Interviewer: What is the target?

Designer: It is a DUF3168 domain-containing protein from Cohaesibacter, and the sequence may be one domain of it.

The target sequence is: MTSLSSGALEQAILSSFKSDSALITLLGGVRLYDEPKRNAQFPYLTLTTSYSRDWSTGTETGEEHRIIITIWTAADDRSRQQDILARLRALLDAFEPDMTDHALINLLIERIELRPDRKNHLLQGIMQLRAVTERISN

Interviewer: Where on it does the binder sit?

Designer: On a surface made of one helix and one strand. The target's helix offers R78, Q82, L85, A86, R89 and D93. Its strand offers I109 through L114 and then P116, with R118 in a loop just beyond. So there is a greasy stripe, mainly L85, I109, I112 and L114, with arginines around it and a few acids.

Interviewer: And the binder?

Designer: It is a 94-residue minibinder.

The starting sequence is: MGRRFESSFEGFSIAIEENDEENTITFEISYEDGPSLRLVVDEGDDIAEELEFAFSYAIDVLEDELKKDPDNEELREELEEFRREFERLRREFQ

This is the structural model for those sequences.
């Protein structure tokens, strides 16, 4: 049993995002990172798994993940936030990953938050996901 | 208008709350099986503009949910009721 499937899931999500020309156009390039970047051009997107925990049943080994996607834009660029978030909703609704040792059982968008950061002159669009994965036996 | 407004109908939930300690207003909108939306704004901002943005965004999200089940007449009626409630709230903030 692997102790965490979060890496496989993160890579599957990122691969889906990188392959979508509409999203890449909205971002102005392949600006997908695992942490905020000091000199990155807006807009850009970060994706992290905030935690994973055991979600096993009596017959299946599984994990539950909370994934945070943050879209970073200039403070006054709300239409860009809305367009990117809408595209992400579409991509995640259609998301069917092909992970080697894991199956995605469920992926839900639990929460979307728009949070201004006036001190740093930026706007964060924050999308919280809940994902359940199971290990593929055999 | 009050320190907190709540409205619930047909699986929709709308909450608007003032936080006097932080001088902010929080807009929360959710649909039973869809994502919740939360927007925090400073009270010194253009409240009407922020309200319009928040409700327009929520409508977009709910319309996306309807596209997943376009023959769902119940969801369609719920969306129309949400639109009417939004228009009522808009008038109260003018």
């Amino acid at each position: 049993m692997t102790s965490l499937s979060s890496g496989a899931l993160e890579q599957a999500i990122l691969s889906s995002f990188k392959s979508d020309s509409a999203l890449i156009t909205l971002l102005g390039g392949v600006r997908l990172y695992d942490e905020p970047k000091r000199n990155a051009q807006f807009p850009y997107l970060t994706l992290t798994t905030s935690y994973s925990r055991d979600w096993s049943t009596g017959t299946e080994t599984g994990e539950e993940h909370r994934i945070i996607i943050t879209i970073w834009t200039a403070a006054d660029d709300r239409s860009r936030q809305q367009d990117i978030l809408a595209r992400l909703r579409a991509l995640l609704d259609a998301f069917e990953p092909d992970m080697t040792d894991h199956a995605l059982i469920n992926l839900l968008i639990e929460r979307i938050e728009l949070r201004p950061d006036r001190k740093n002159h930026l706007l964060q669009g924050i999308m919280q996901l809940r994902a359940v994965t199971e290990r593929i036996s055999n | 208008m009050g320190r907190r407004f709540e409205s619930s109908f047909e699986g929709f939930s709308i909450a608007i709350e003032e936080n006097d300690e932080e001088n902010t207003i929080t807009f929360e909108i959710s649909y039973e099986d869809g994502p919740s939306l939360r927007l925090v704004v400073d009270e010194g901002d253009d409240i009407a503009e922020e309200l319009e943005f928040a409700f327009s965004y929520a409508i977009d999200v709910l319309e996306d949910e309807l596209k997943k089940d376009p023959d769902n007449e119940e969801l369609r009626e719920e969306l129309e009721e949400f639109r009417r409630e939004f228009e009522r709230l808009r008038r109260e903030f003018q």

Its strand 4, S36 to D42, pairs with the target's strand through backbone hydrogen bonds. Its first helix, from about E50 to K68, lies against the target's helix. Each design below is compared with the running best, which changes only when a design beats it. Both the structures and the shifts in binding are a prediction model's estimates, and no laboratory has tested them.

Interviewer: Start with a pair of edits, L to W at position 39 and V to Q at position 61. Are they predicted to strengthen the binding of the binder to the target?

Designer: No, predicted binding gets weaker, so the start remains the running best. L39, in strand 4, packs against the target's L114, and V61, in the helix, lies against R89. The new complex isn't modelled clearly enough to read contacts for W39 or Q61. Perhaps the bulky tryptophan fits poorly, but the pair can't be separated.

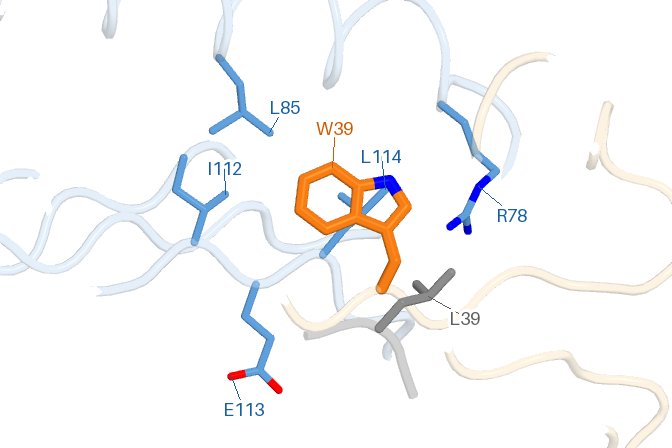
L to W at position 39, with the old side chain in gray, the new one in orange and target residues including L114 and I112 in blue. In every panel, a dashed line is a polar contact in that particular model; the discussion ignores those that don't recur across predictions.

Interviewer: Next, L to R at position 39 with D to E at position 64. Would these leave the binder binding the target any differently from the running best?

Designer: Yes, more weakly, by the prediction, and neither edit is kept. L39 gives L114 a greasy partner, while D64 forms a salt bridge with the target's R89. The model settles on no reliable pose for the new pair. A charged arginine is a poor match for L114, which may be part of the reason, though E64 could contribute too.

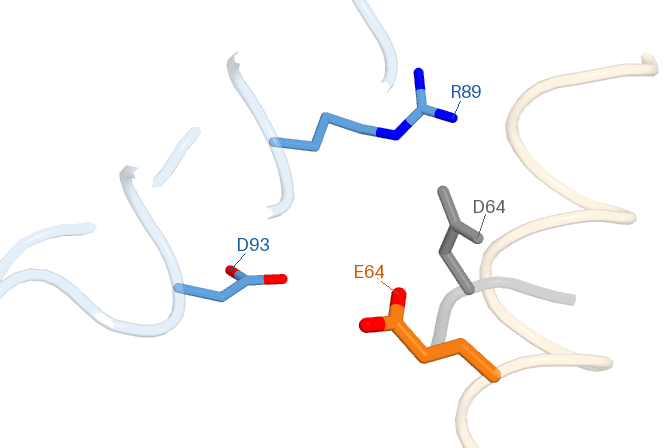
D to E at position 64, laid onto the earlier design's pose, near the target's R89 and D93.

Interviewer: Hypothetically, would D to S at position 60 make this binder worse at binding the target or better?

Designer: Neither, as predicted; it comes out about level, and D60 stays. D60 sits mid-helix and hydrogen-bonds to the target's Q82. S60 is shorter and uncharged, loses that bond and only grazes R89. The likely reading is that the original hydrogen bond contributes little.

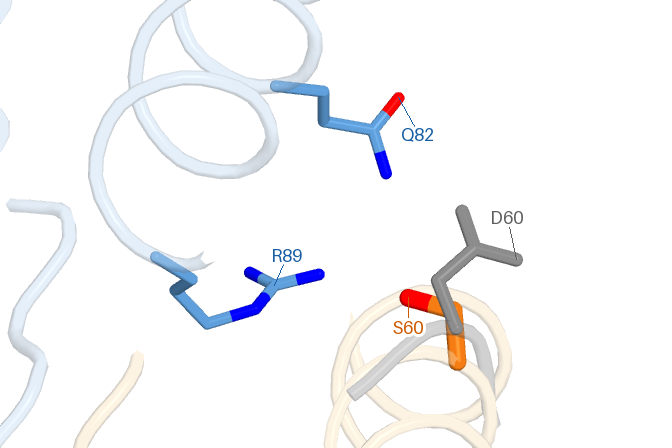
D to S at position 60, near the target's Q82 and R89.

Interviewer: What about R to M at position 38 together with D to Q at position 60? Is binding predicted to strengthen?

Designer: No, it is expected to stay about the same, so the running best is unchanged. R38, in strand 4, has a salt bridge with the target's E113 but also sits close to two like charges, R111 and R115. M38 gives up the salt bridge and the crowding together, while still packing on R111 and E113 and keeping its backbone bonds to I112 and L114. Q60 retains the hydrogen bond to Q82. Gains and losses at position 38 may roughly cancel.

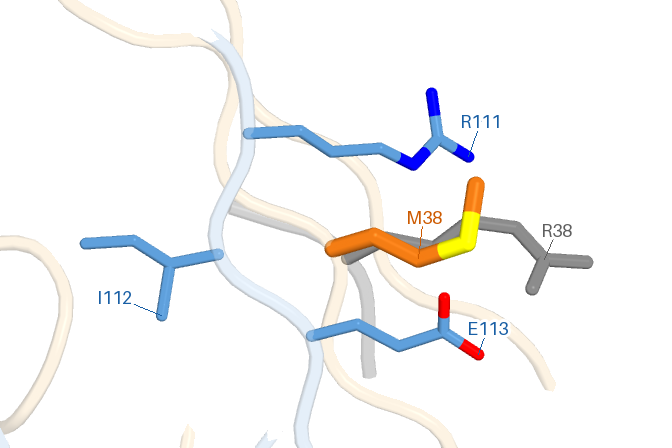
R to M at position 38, beside the target's R111, I112 and E113.

Interviewer: Would V to L at position 40 leave the binder binding any differently from the running best?

Designer: Yes, more weakly, according to the model, and V40 stays. V40 is in strand 4 and makes only light contact with the target's E113, L114 and P116. With leucine, the pose is too uncertain to show what L40 touches. Leucine is larger, so my inference is that this spot has little room to spare.

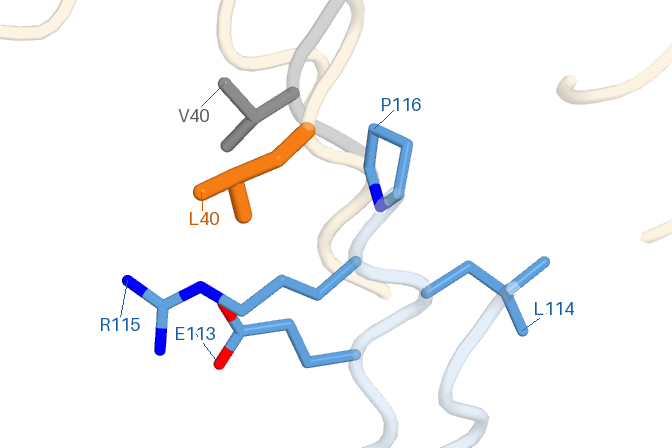
V to L at position 40, near the target's E113, L114, R115 and P116.

Interviewer: Take V to R at position 40 with K to D at position 68. Hypothetically, worse or better?

Designer: Worse, in the prediction, and both edits are dropped. K68, far along the helix, has a salt bridge with the target's D93. D68 would set acid against acid, which plausibly hurts, while R40 puts a long charged chain where a small valine was. No dependable pose emerges, so the blame can't be divided.

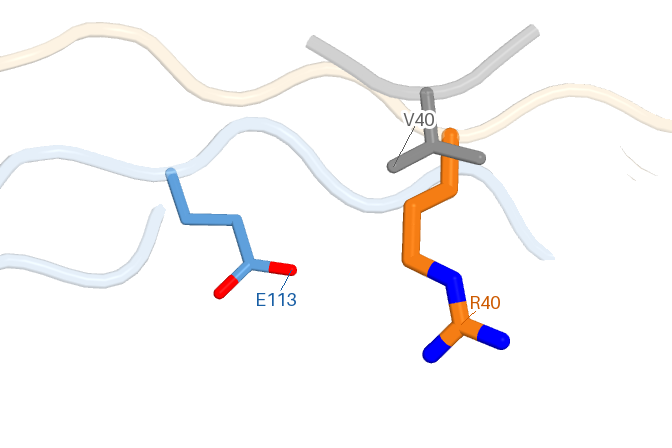
V to R at position 40, near the target's E113.

Interviewer: Now P to Y at position 35 and Y to H at position 57. Is this pair predicted to strengthen binding?

Designer: No, the modelled binding weakens, and the running best stands. P35, in the loop before strand 4, packs on the target's I109. Y57, in the helix, covers Q82, L85 and I112. Histidine is smaller and more polar than tyrosine, so it may suit that greasy patch less well. The pose is unclear, though, and either edit could be responsible.

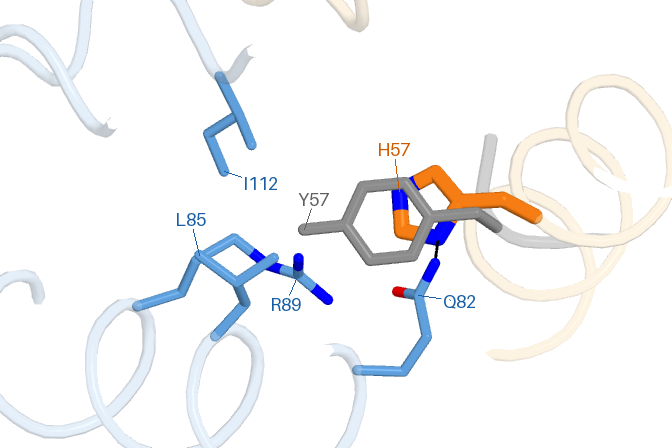
Y to H at position 57, near the target's Q82, L85, R89 and I112.

Interviewer: Then P to Y at position 35 alone: would it leave the binder binding any differently from the running best?

Designer: Yes, more weakly, again as a prediction, so P35 is retained. This single edit is enough to lower the expected binding, which means the previous pair says little about H57. P35 is compact where it meets I109. Tyrosine is much bulkier and may not fit, but the model gives no trustworthy contacts to confirm that.

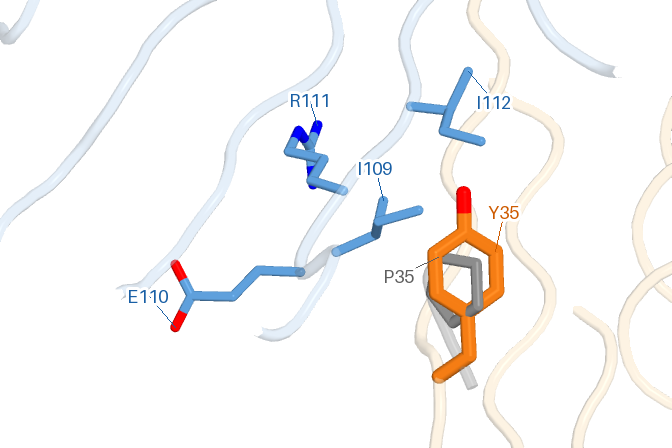
P to Y at position 35, laid onto the earlier design's pose, near the target's I109 through I112.

Interviewer: Hypothetically, would V to H at position 40 plus D to E at position 64 make this binder worse or better?

Designer: Worse, by the model's estimate, and neither is carried forward. V40 lightly touches E113, L114 and P116, and D64 pairs with R89. The pose with H40 and E64 is too uncertain to interpret. Histidine is larger and more polar than valine, a possible cause, but E64 may share it.

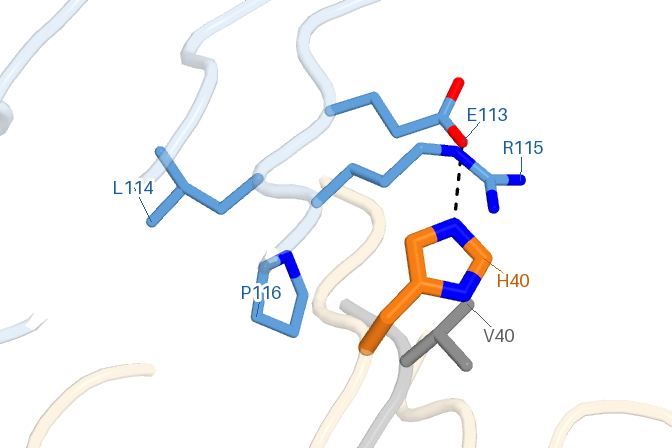
V to H at position 40, near the target's E113, L114, R115 and P116.

Interviewer: Do L to F at position 37 and D to T at position 64 strengthen the predicted binding?

Designer: No, it is predicted to stay about the same, and the running best keeps L37 and D64. In strand 4, F37 packs on the target's I112 just as L37 does; both are greasy. T64 loses the salt bridge with R89 and only brushes R89 and D93, while the binder's E65 now lies near the like-charged D93. That suggests the D64 salt bridge isn't decisive, unless F37 is compensating.

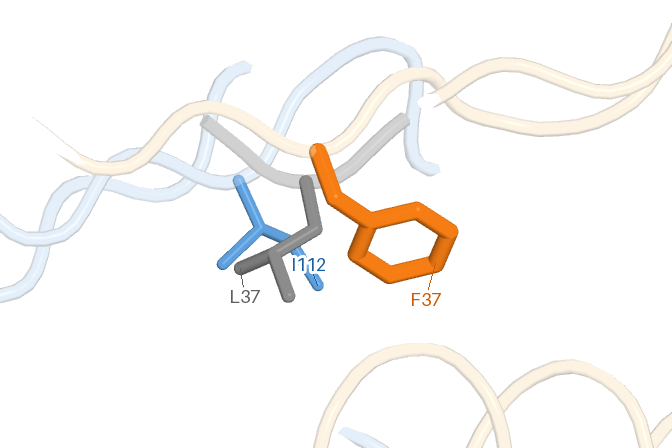
L to F at position 37, against the target's I112.

Interviewer: Would E to D at position 21 leave the binder binding the target any differently?

Designer: No, essentially no differently, as far as the model can tell, and E21 remains. It is in a loop and has no lasting contact with the target, before or after. The edit also keeps the negative charge, so little change is unsurprising.

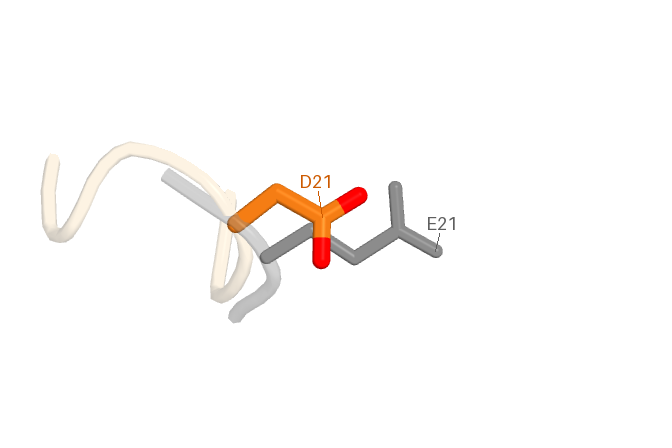
E to D at position 21, with the old binder laid onto the new pose and no target residue close by.

Interviewer: Hypothetically, would Y to F at position 57 make this binder worse or better?

Designer: Better, and by a large margin in the prediction. F57 becomes part of the running best. Y57 packs on the target's Q82, L85 and I112. F57 keeps all three and adds L114. The edit removes only the ring's hydroxyl, so the likely explanation is that a polar group is poorly placed against such a greasy patch.

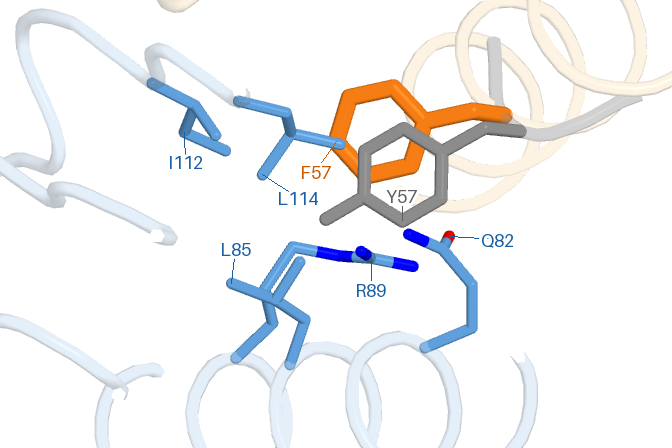
Y to F at position 57, against the target's Q82, L85, R89, I112 and L114.

Interviewer: With F57 in place, consider Y to P at position 31 and D to E at position 60. Is binding predicted to strengthen?

Designer: Yes, it is expected to be stronger, and both edits join the running best. Residue 31 is in a loop and has no steady contact with the target either way. In the F57 design, D60 barely reaches R89. E60, one carbon longer, hydrogen-bonds to Q82 and forms a salt bridge with R89. P35 also gains contact with I112, and R38 is no longer crowded by R115. E60's new contacts are a plausible source of the gain, but P31 could contribute and nothing separates them.

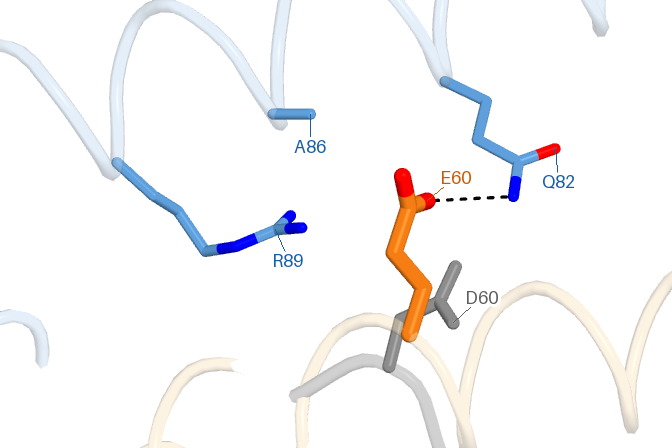
D to E at position 60, near the target's Q82, A86 and R89.

Interviewer: What of E to D at position 50 with F to L at position 53? Would they leave the binder binding any differently from the running best?

Designer: Yes, far more weakly, by prediction, so E50 and F53 stay. Both are near the start of the helix. D50 keeps the salt bridge with the target's R78, adds one with R118 and packs on P116. L53 still touches R78 and L114 and gains Q82. Meanwhile D42 loses its salt bridge with R118, and F57 loses Q82. The contact tally doesn't account for so large a drop; losing the broad aromatic ring at 53 is one candidate.

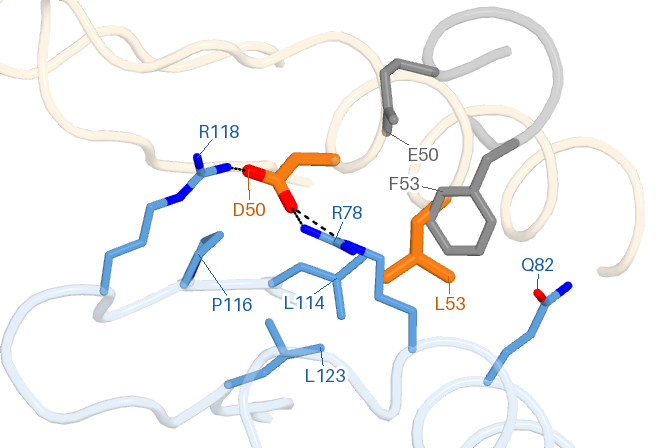
F to L at position 53 and E to D at position 50, near target residues including R78, L114, P116 and R118.

Interviewer: And F to L at position 53 by itself: hypothetically, worse or better?

Designer: Worse, again by a large predicted margin, and F53 is kept. F53 packs on the target's R78 and L114, while L53 holds only R78. The binder's L39 and F57 move onto L114, yet that doesn't make up for it. K68 also loses its packing on D93. Leucine is greasy too, so the flat ring itself seems to matter, perhaps by covering both R78 and L114.

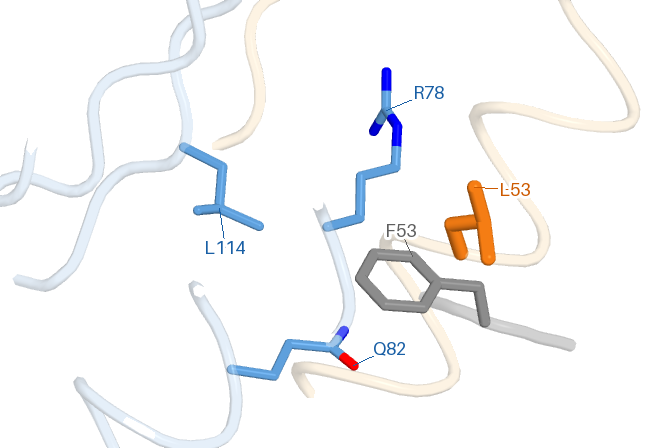
F to L at position 53, near the target's R78, Q82 and L114.

Interviewer: Suppose R to Y at position 3 accompanies F to L at position 53. Does the predicted binding strengthen?

Designer: No, it becomes far weaker in the model, and the running best is unchanged. Residue 3 is in a loop away from the target, as either arginine or tyrosine. L53 again keeps R78 and loses L114. E28 gains a salt bridge with the target's R111, but E60 loses its own with R89. Since L53 alone does similar damage, it probably accounts for most of this.

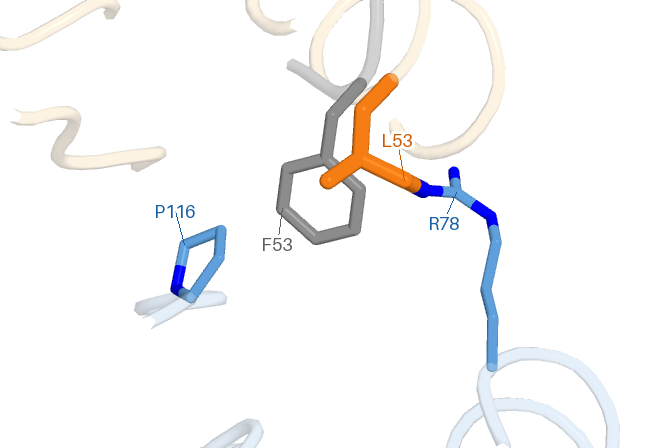
F to L at position 53, with the old binder laid onto the new pose, near the target's R78 and P116.

Interviewer: Would V to I at position 40 with E to D at position 50 leave the binder binding any differently?

Designer: Yes, more weakly, the model suggests, and neither edit is adopted. V40 now packs on the target's P116, and its backbone bonds to L114. I40 keeps both and adds R115, while D50 keeps the salt bridge with R78. On paper nothing is lost, so the contacts don't explain the result. Extra bulk at 40 may be unwelcome, but D50 can't be ruled out.

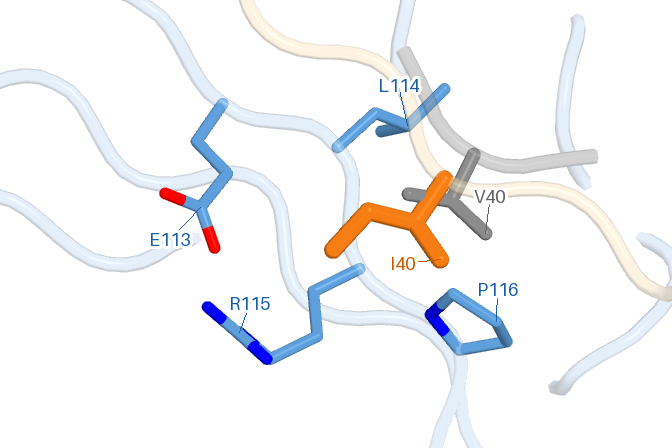
V to I at position 40, near the target's E113, L114, R115 and P116.

Interviewer: Hypothetically, would I to V at position 29 and A to S at position 54 make this binder worse or better?

Designer: Neither; predicted binding is about level, and I29 and A54 stay. I29 is in strand 3 and A54 in the helix, and neither residue has steady contact with the target before or after. Both edits are also small, which fits the flat result.

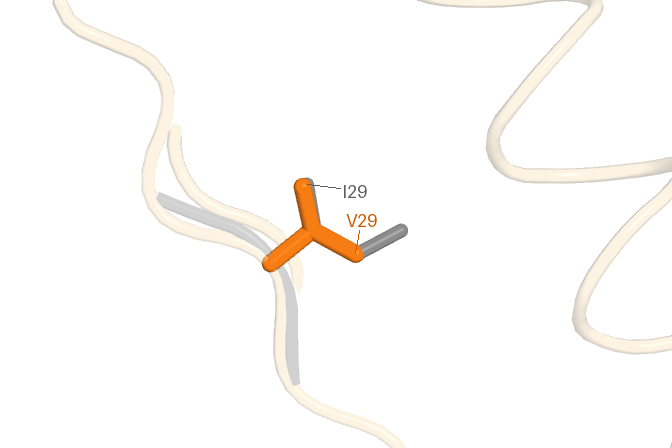
I to V at position 29, with no target residue close enough to appear.

Interviewer: Is D to K at position 33 predicted to strengthen binding?

Designer: No, the binding is predicted to weaken, and D33 is kept. It is in a loop and doesn't touch the target, and neither does K33. Still, contacts shift elsewhere: P35 loses I112, S36 loses its side-chain bond to the backbone of E110, and E60 loses Q82. Swapping a negative charge for a positive one near an arginine-rich surface may be unfavorable, though that is only an inference.

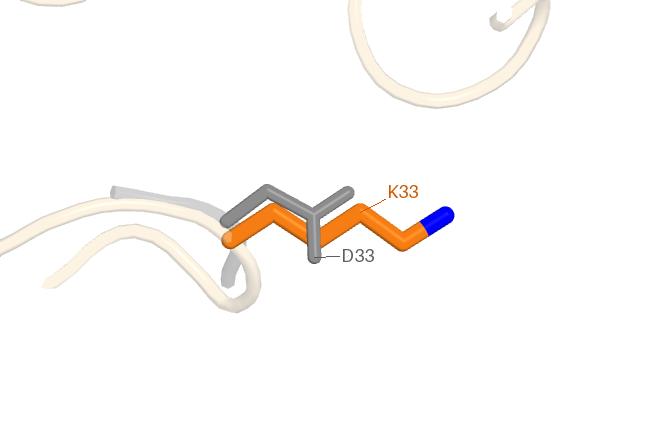
D to K at position 33, with no target residue close enough to appear.

Interviewer: Which design is the overall best?

Designer: The one carrying P31, F57 and E60. It is predicted to bind far better than the start, with a confident modelled interface, though whether it really binds is unknown.

The final sequence is: MGRRFESSFEGFSIAIEENDEENTITFEISPEDGPSLRLVVDEGDDIAEELEFAFSFAIEVLEDELKKDPDNEELREELEEFRREFERLRREFQ

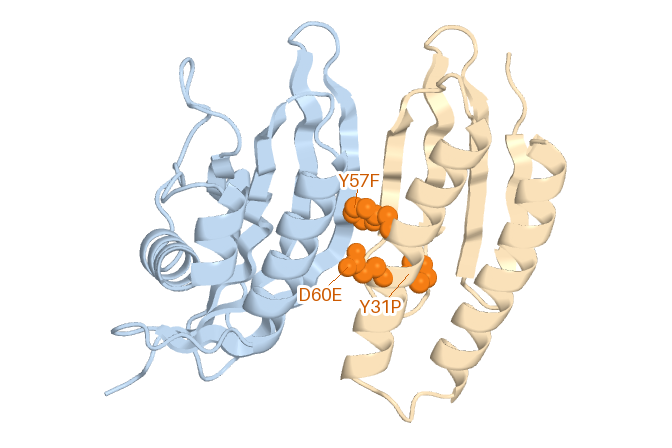
The whole final complex, with the target in pale blue, the binder in pale orange and the side chains that differ from the start as orange spheres.

Interviewer: So what does this target want from a binder?

Designer: The predictions favor a greasy, aromatic center. Position 57 wants phenylalanine against Q82, L85 and I112, without tyrosine's hydroxyl. Position 53 wants phenylalanine too, over R78 and L114; leucine is costly there every time.

Interviewer: And the strand?

Designer: Its backbone pairs with the target's strand, so side chains there need to fit. Valine is favored at 40: leucine alone weakens predicted binding, and isoleucine, arginine and histidine do so in pairs. Proline is favored over tyrosine at 35. Leucine looks sensible at 39, though tryptophan and arginine were only seen beside other edits. Position 37 seems to accept leucine or phenylalanine, and 38 arginine or methionine, with the same caution.

Interviewer: Where do charges belong?

Designer: Around the rim. Acids suit the arginines: E50 by R78, E60 and D64 by R89, D42 by R118. K68 suits D93. Of these, E60 has the best support, though it arrived with P31. Serine or glutamine there made little difference, the latter alongside M38. D64 seems less critical, since threonine was tolerated beside F37.

Interviewer: What should be avoided?

Designer: Extra bulk at 35 and 40, loss of the ring at 53, and a lysine at 33, even though that residue doesn't touch the target. Contact counts also deserve caution: some designs keep or gain contacts and are still predicted to bind less well.